# A nanobody against a Campylobacter lanienae integrase

The target was a tyrosine-type recombinase/integrase from Campylobacter lanienae, possibly a single domain of it.

Target sequence: MDNKLDLSTKRAIYLQILCVNRPINTASAKWSDIDLENKIWTIPANQMKTKSAHEITLSSYAFKILKEQHMFKIIDSPFVFPALNANGHLHRDTISKAIRNLGG

Starting nanobody, numbered sequentially along the chain: QVQLQESGGGLVQPGGSLRLSCAASGSTDGLIRMGWYRQTPGNQRELVATINRYGIARYADSLKGRFTISRENAENTVYLQMNSLKPEDTAIYYCKYKLAGLITPFVDYWGQGTQVTVSS

Computed backbone of the complex, before any changes:
Amino acid sequence: MDNKLDLSTKRAIYLQILCVNRPINTASAKWSDIDLENKIWTIPANQMKTKSAHEITLSSYAFKILKEQHMFKIIDSPFVFPALNANGHLHRDTISKAIRNLGG
Amino acid sequence: QVQLQESGGGLVQPGGSLRLSCAASGSTDGLIRMGWYRQTPGNQRELVATINRYGIARYADSLKGRFTISRENAENTVYLQMNSLKPEDTAIYYCKYKLAGLITPFVDYWGQGTQVTVSS
């Protein structure tokens, strides 16, 4: 893991690896799609090829990452990984690039 | 703030049916899921069914096949269709909306409850 990445970005990369979904799903995740009580992350239908929402059961480690991300929220954003850009959330390319670098 | 109003309870004979409604007023931005719970005197509220904002439903195992939860997005309303009612279904039924919280992971809003009585 690149030591120069902030903790929020590191959490996004770890979550992506643990859940094995698309980088855009992780980068654009919203808190309203995270059910920490039931440990379920729902991917909206508009981000699925099947045109239906998909539920991911959170492992213990994925759950811990999301709890920590929520605990350390600095700004009031609907996004799990907010960013000061036009989209308001982390770019998927940040995640995709980090994963490629782990492979190479 | 969200305010919830249940309706549709009442007295019904065993084998009968009822449809409960829960209407929400106020902002439901950040809605995670909605649900129905029930409570008998001296007991904790027990889960009946939940449905998330995308329509994915979950049910208590003991009630599968008899109850159906559904929602209308445009009306901010959740329904519980109860069929083949039994005396043990007698309870106060509460709806709950769970929203994403700013400081806490979520905030729960409860309705006032509606009585369902199943008696021969």
């Amino acid at each position: 893991m690149d030591n120069k990445l902030d903790l929020s970005t590191k959490r996004a990369i770890y979550l992506q690896i643990l859940c094995v979904n698309r980088p855009i799903n992780t980068a654009s995740a919203k808190w309203s799609d995270i059910d920490l009580e039931n440990k379920i992350w729902t991917i909206p239908a508009n981000q699925m090829k099947t045109k239906s929402a998909h539920e991911i059961t959170l492992s213990s480690y994925a759950f811990k990452i999301l709890k920590e991300q929520h605990m350390f929220k600095i700004i009031d954003s609907p996004f799990v990984f907010p960013a000061l850009n036009a989209n308001g959330h982390l770019h998927r390319d940040t995640i995709s690039k980090a994963i490629r670098n782990l492979g190479g | 703030q969200v305010q919830l109003q249940e309706s549709g309870g009442g007295l019904v004979q065993p084998g009968g049916s009822l449809r409960l409604s829960c209407a929400a007023s106020g902002s439901t931005d950040g809605l995670i899921r909605m649900g129905w719970y029930r409570q008998t005197p001296g007991n904790q509220r027990e889960l009946v069914a939940t449905i998330n904002r995308y329509g994915i439903a979950r049910y208590a195992d003991s009630l599968k096949g008899r109850f159906t939860i559904s929602r209308e997005n445009a009306e901010n309303t959740v329904y519980l269709q109860m069929n083949s009612l039994k005396p043990e279904d007698t309870a106060i039924y509460y709806c709950k909306y769970k929203l994403a919280g700013l400081i806490t992971p979520f905030v729960d809003y409860w309705g006032q409850g509606t009585q369902v009585t199943v008696s021969s």

All structures and outcomes described here were computed, and none has been tested by experiment.

## CDR2 and its polar partners

The R58N mutant was predicted to bind far less tightly than the starting nanobody, which served as the first working design. In CDR2, R58 had formed a salt bridge with E55 on a strand of the target. Asparagine is shorter and uncharged, so it probably could not replace that pairing, although the mutant's placement was too uncertain to show its contacts.

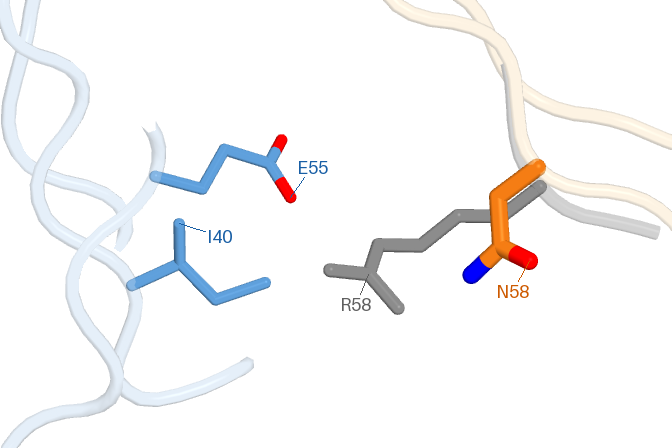
R58N near target I40 and E55, with the old side chain in gray, the new one in orange and target residues in blue. Here and below, any dashes link polar atoms that lie close in one sampled model; a bond that most other predictions lack is treated as absent in the text.

For Y54K, predicted binding was sharply down. The binder's Y54, also in CDR2, had hydrogen-bonded to target D33 while lying against D33, T42, P44 and A53. No reliable pose emerged with lysine. A positive charge might seem a good match for an aspartate, but a thin, flexible chain presumably made a poor substitute for a broad ring on this partly nonpolar surface.

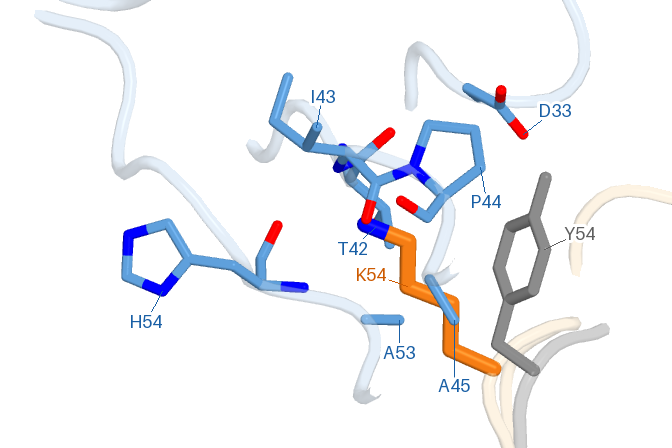
Y54K laid onto the earlier design's pose, with target residues including D33, T42, P44 and A53.

Once R58K was introduced, the nanobody was modelled as neither a tighter nor a weaker binder. Lysine kept the salt bridge to target E55. Set beside the asparagine mutant, this suggested that reaching the glutamate mattered more than arginine's particular shape. The working design kept R58.

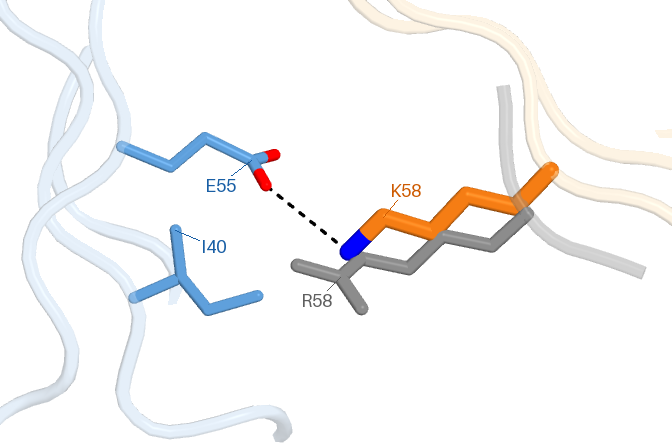
R58K near target I40 and E55.

With R53F/G101Q, the predicted complex seemed much more loosely bound, and its arrangement was uncertain. The binder's R53 had hydrogen-bonded to target S32, which a phenylalanine side chain cannot do. In CDR3, G101 had used its backbone to bond to target H70, and glutamine may have crowded or stiffened that loop. Either edit could have been responsible.

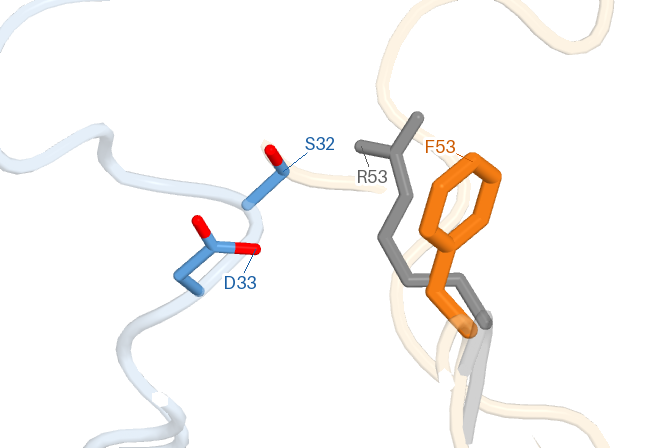
R53F laid onto the earlier design's pose, beside target S32 and D33.

## CDR1, CDR3 and the acidic loops

The R33K/Y54L/I103N mutant was expected to bind far less tightly than the working design. The binder's R33, in CDR1, had formed salt bridges with target D35 and E37, whereas I103 in CDR3 had only grazed target H70. The mutant could not be placed with confidence. Loss of the Y54 ring and hydroxyl was a plausible cause, given the lysine result there, but the edits were not separated.

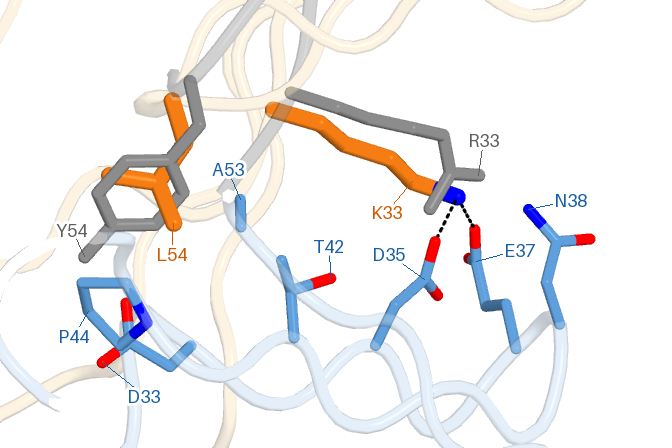
Y54L and R33K, with target residues including D33, D35, E37, T42 and P44.

For R33K/I56V/L102S, predicted binding was flat, and the edits were not kept. The binder's K33 preserved the salt bridges to target D35 and E37 and also rested against D35, which made it an unlikely culprit in the previous mutant. In CDR2, I56 had packed against target A53 and E55, but the smaller valine only brushed E55. In CDR3, S102 retained leucine's contact with target D76 and added a backbone hydrogen bond to K73. Small gains and losses may have cancelled.

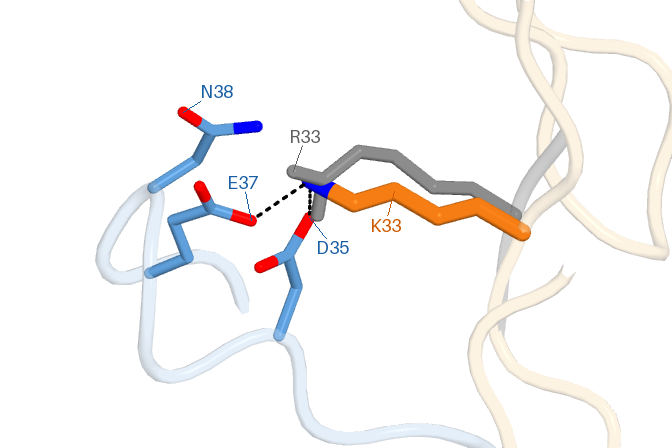
R33K beside target D35, E37 and N38.

Once R33K/L102R/T104S was introduced, the nanobody became a tighter binder in the prediction, and this mutant became the working design. Its K33 behaved as before. R102 lay against target D76 and made the backbone bond to K73, as serine had, but also formed a salt bridge with D76. The backbone bonds from binder positions 101 and 104 to target H70 were lost, and F106 shifted from target E37 to L36. Replacing a hydrocarbon beside an aspartate with a positive side chain was the likeliest source of the gain, though no mutant isolated it.

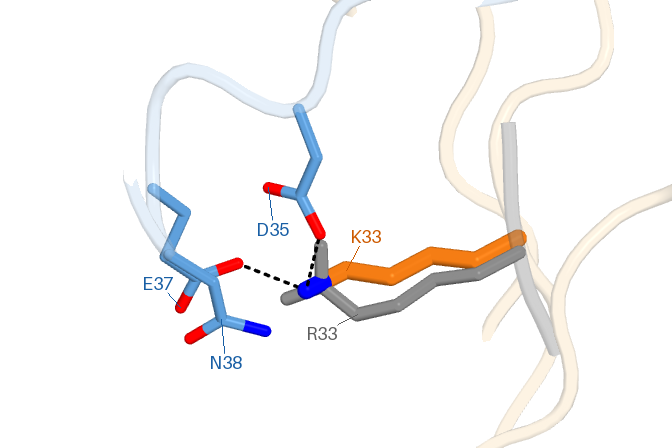
R33K with the target loop residues D35, E37 and N38.

## Around target S32 and E55

With R53K/R58Y, the modelled complex seemed more loosely bound. In the working design, the binder's R53 now touched target S32 and formed a salt bridge with D33. Lysine kept these contacts and added a hydrogen bond to S32. Tyrosine at 58, however, found no stable partner, giving up arginine's salt bridge to target E55 and its packing against I40. The backbone bond from binder G101 to target K73 also disappeared. The contacts pointed to R58Y as the more costly edit.

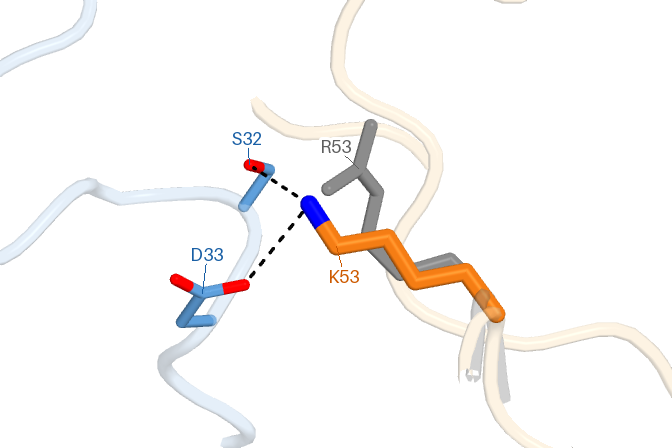
R53K beside target S32 and D33.

The Y54L/R58N/R102N mutant was predicted to bind far less tightly than the working design and gave no trustworthy pose. It removed the ring that had rested on target T42, P44 and A53, along with the charges facing target E55 and D76. Since R58N alone had already been very damaging, the result said little about the other edits.

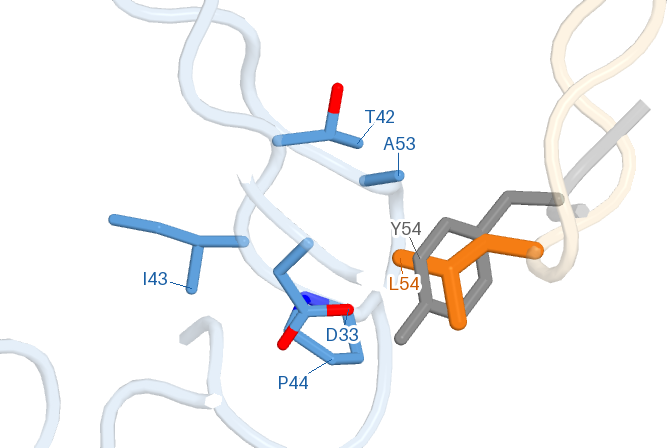
Y54L among target D33, T42, I43, P44 and A53.

For L31F, predicted binding was down. This CDR1 position barely reached target S32 with either side chain, and the only new contact was elsewhere, between binder K98 and target E37. The contacts did not explain the loss.

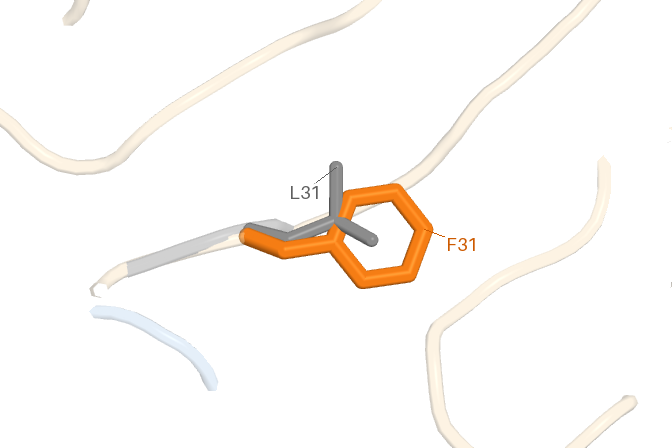
L31F, with no target residue close enough to be drawn.

## CDR3 along target E37 and H70

Once K98L was introduced, the nanobody became a tighter binder by prediction, and the edit was carried forward. K98 in CDR3 had formed a salt bridge with target E37, and leucine simply packed against that residue. Elsewhere, binder G101 and S104 regained backbone hydrogen bonds to target H70, G101 released target K73, and I56 settled against target A53.

Giving up a salt bridge can be affordable, because charged groups pay a price for leaving water. Target E37 also had other positive partners in binder K33 and K96. One reading was that K98 had been redundant, and that leucine let CDR3 sit better against the target helix bearing H70.

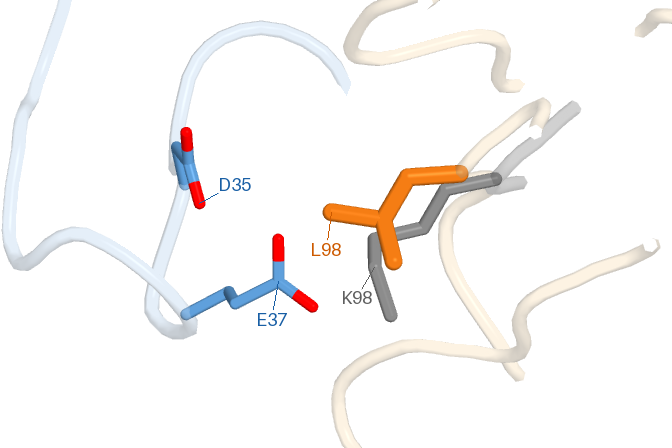
K98L near target D35 and E37.

With G30A/S104D/F106L, the computed complex seemed just as tightly bound, and the working design was unchanged. Binder position 30 remained at the fringe of target S32. Leucine at 106 covered target L36 and E37 as phenylalanine had, suggesting that a ring was unnecessary there. D104 lost the backbone bond to target H70, while an unfavorable approach between binder D108 and target E37, both negative, disappeared. These changes may have offset each other.

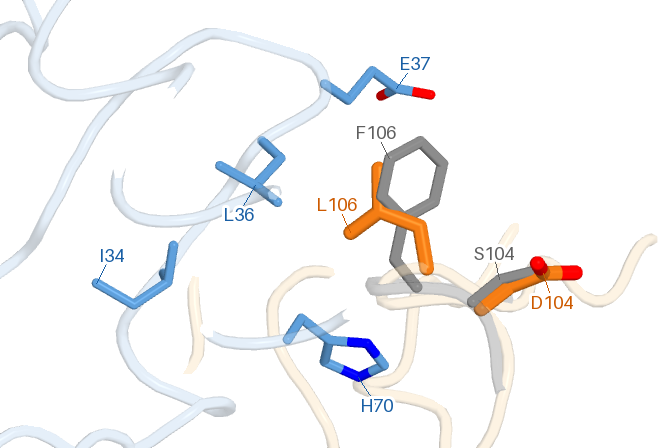
F106L and S104D near target I34, L36, E37 and H70.

The Y54F/K96P mutant was expected to bind far less tightly than the working design, and no dependable placement was found. Phenylalanine kept the ring at 54 but lacked the hydroxyl that had bonded to target D33. Proline removed the salt bridge from binder K96 to target E37 and may also have distorted the backbone at the base of CDR3. The pair therefore could not establish that the hydroxyl itself was essential.

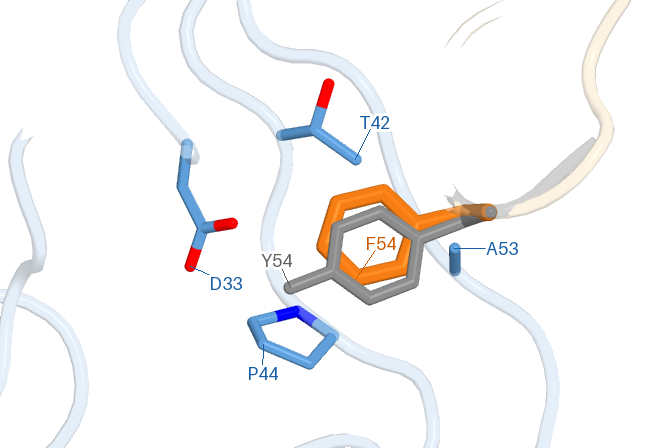
Y54F laid onto the earlier design's pose, with target D33, T42, P44 and A53.

For I103S, predicted binding was flat, and isoleucine was retained. Both side chains made only glancing contact with target H70. Tolerance of a change from bulky and nonpolar to small and polar suggested that this side chain contributed little to the interface.

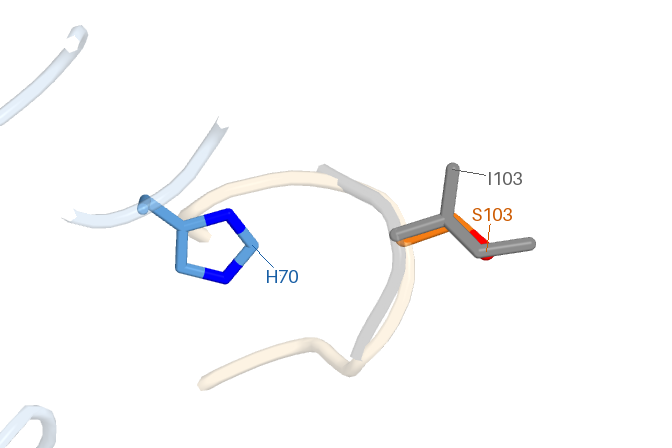
I103S beside target H70.

## The S32 to E37 stretch and its flanks

Once R53K/F106I was introduced, the nanobody was modelled as a tighter binder, and both edits joined the working design. By this stage the binder's R53 merely packed against target S32. Lysine added a hydrogen bond to S32 and a salt bridge to target D33. I106 kept contact with target E37 but left L36, and binder I32 gained contact with target I34. Binder L98 moved off E37, and S104 lost its bond to target H70.

The new polar contacts of K53 offered the simplest explanation, although F106I may have contributed. R53K had earlier appeared in a weaker predicted binder alongside R58Y, a reminder that a combined result does not judge each edit in it.

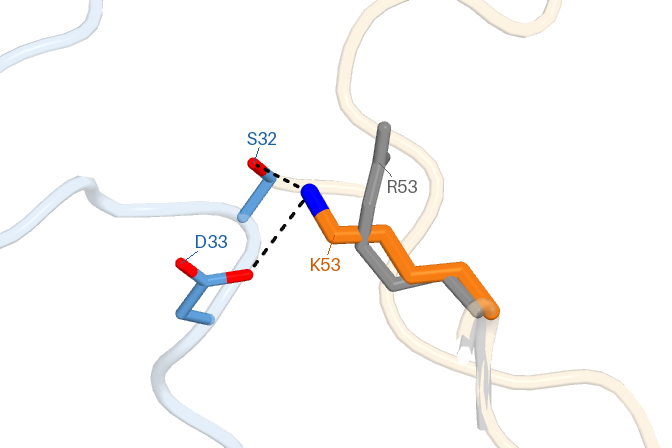
R53K with target S32 and D33.

With I32M, the predicted complex seemed much more loosely bound. In CDR1, methionine touched the same target residues as isoleucine had, namely S32, I34 and D35. Binder A100 gained contact with target S32, and R58 lost contact with target I40. These small shifts did not account for so large a drop. Possibly the compact, branched isoleucine fitted this spot in a way that a longer, more flexible chain could not.

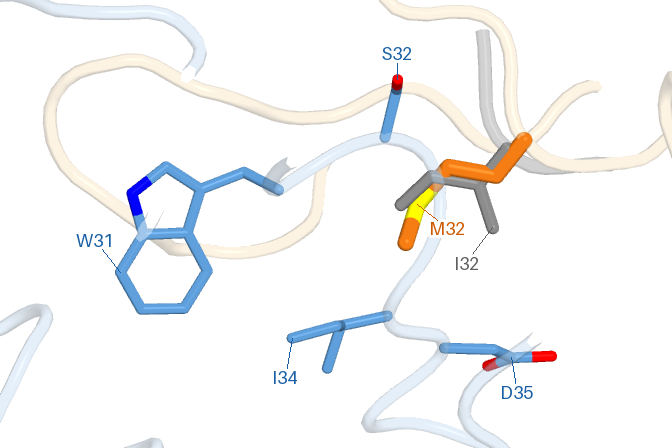
I32M among target W31, S32, I34 and D35.

The R58H/R102K mutant was predicted to bind about as tightly as the working design and was not adopted. H58 hydrogen-bonded to target E55 and packed against it, replacing arginine's salt bridge and its contact with I40. K102 kept the salt bridge to target D76 but lost the backbone bond to K73. Position 58 thus appeared to need a steady polar interaction with E55, though not necessarily a salt bridge.

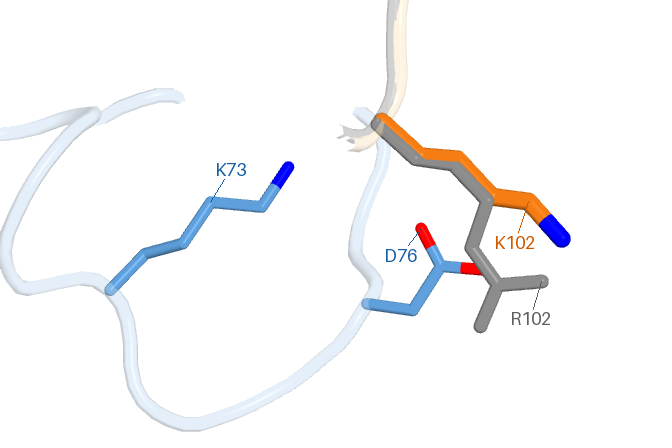
R102K beside target K73 and D76.

## What the target wants from a binder

The best design carried R33K/R53K/K98L/L102R/T104S/F106I. It was predicted to bind far more tightly than the starting nanobody, with a confidently modelled interface.

Final sequence: QVQLQESGGGLVQPGGSLRLSCAASGSTDGLIKMGWYRQTPGNQRELVATINKYGIARYADSLKGRFTISRENAENTVYLQMNSLKPEDTAIYYCKYLLAGRISPIVDYWGQGTQVTVSS

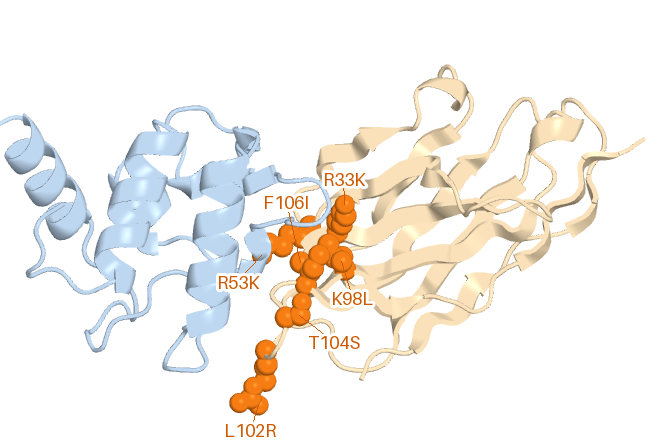
The whole final complex, with the target in pale blue, the binder in pale orange and side chains that differ from the start as orange spheres.

The predictions favored positive side chains matched to the target's acidic residues: binder K33 against D35 and E37, K53 against D33 and neighboring S32, K96 against E37, R58 against E55, and R102 against D76. Lysine served equally well at 58. Histidine at 58 and lysine at 102 were tolerated together.

Among these charges, the predictions favored particular shapes. Binder Y54 supplied a ring for target T42, P44 and A53 and a hydroxyl for D33, and every mutant that replaced it fared far worse. Binder I32 suited target S32, I34 and D35, while I56 covered target A53 and E55. In CDR3, A100 rested on target W31, the G101 backbone bonded to H70, P105 lay against L36 and H70, and an aliphatic residue sufficed at 106. Binder position 103 accepted serine, and 30 and 104 appeared permissive.

The predictions argued against side chains at binder position 58 that fail to engage target E55, against methionine at 32 and against phenylalanine at 31. Nor did they reward every opposite charge: beside target E37, which was already paired, leucine at binder position 98 was preferred to lysine.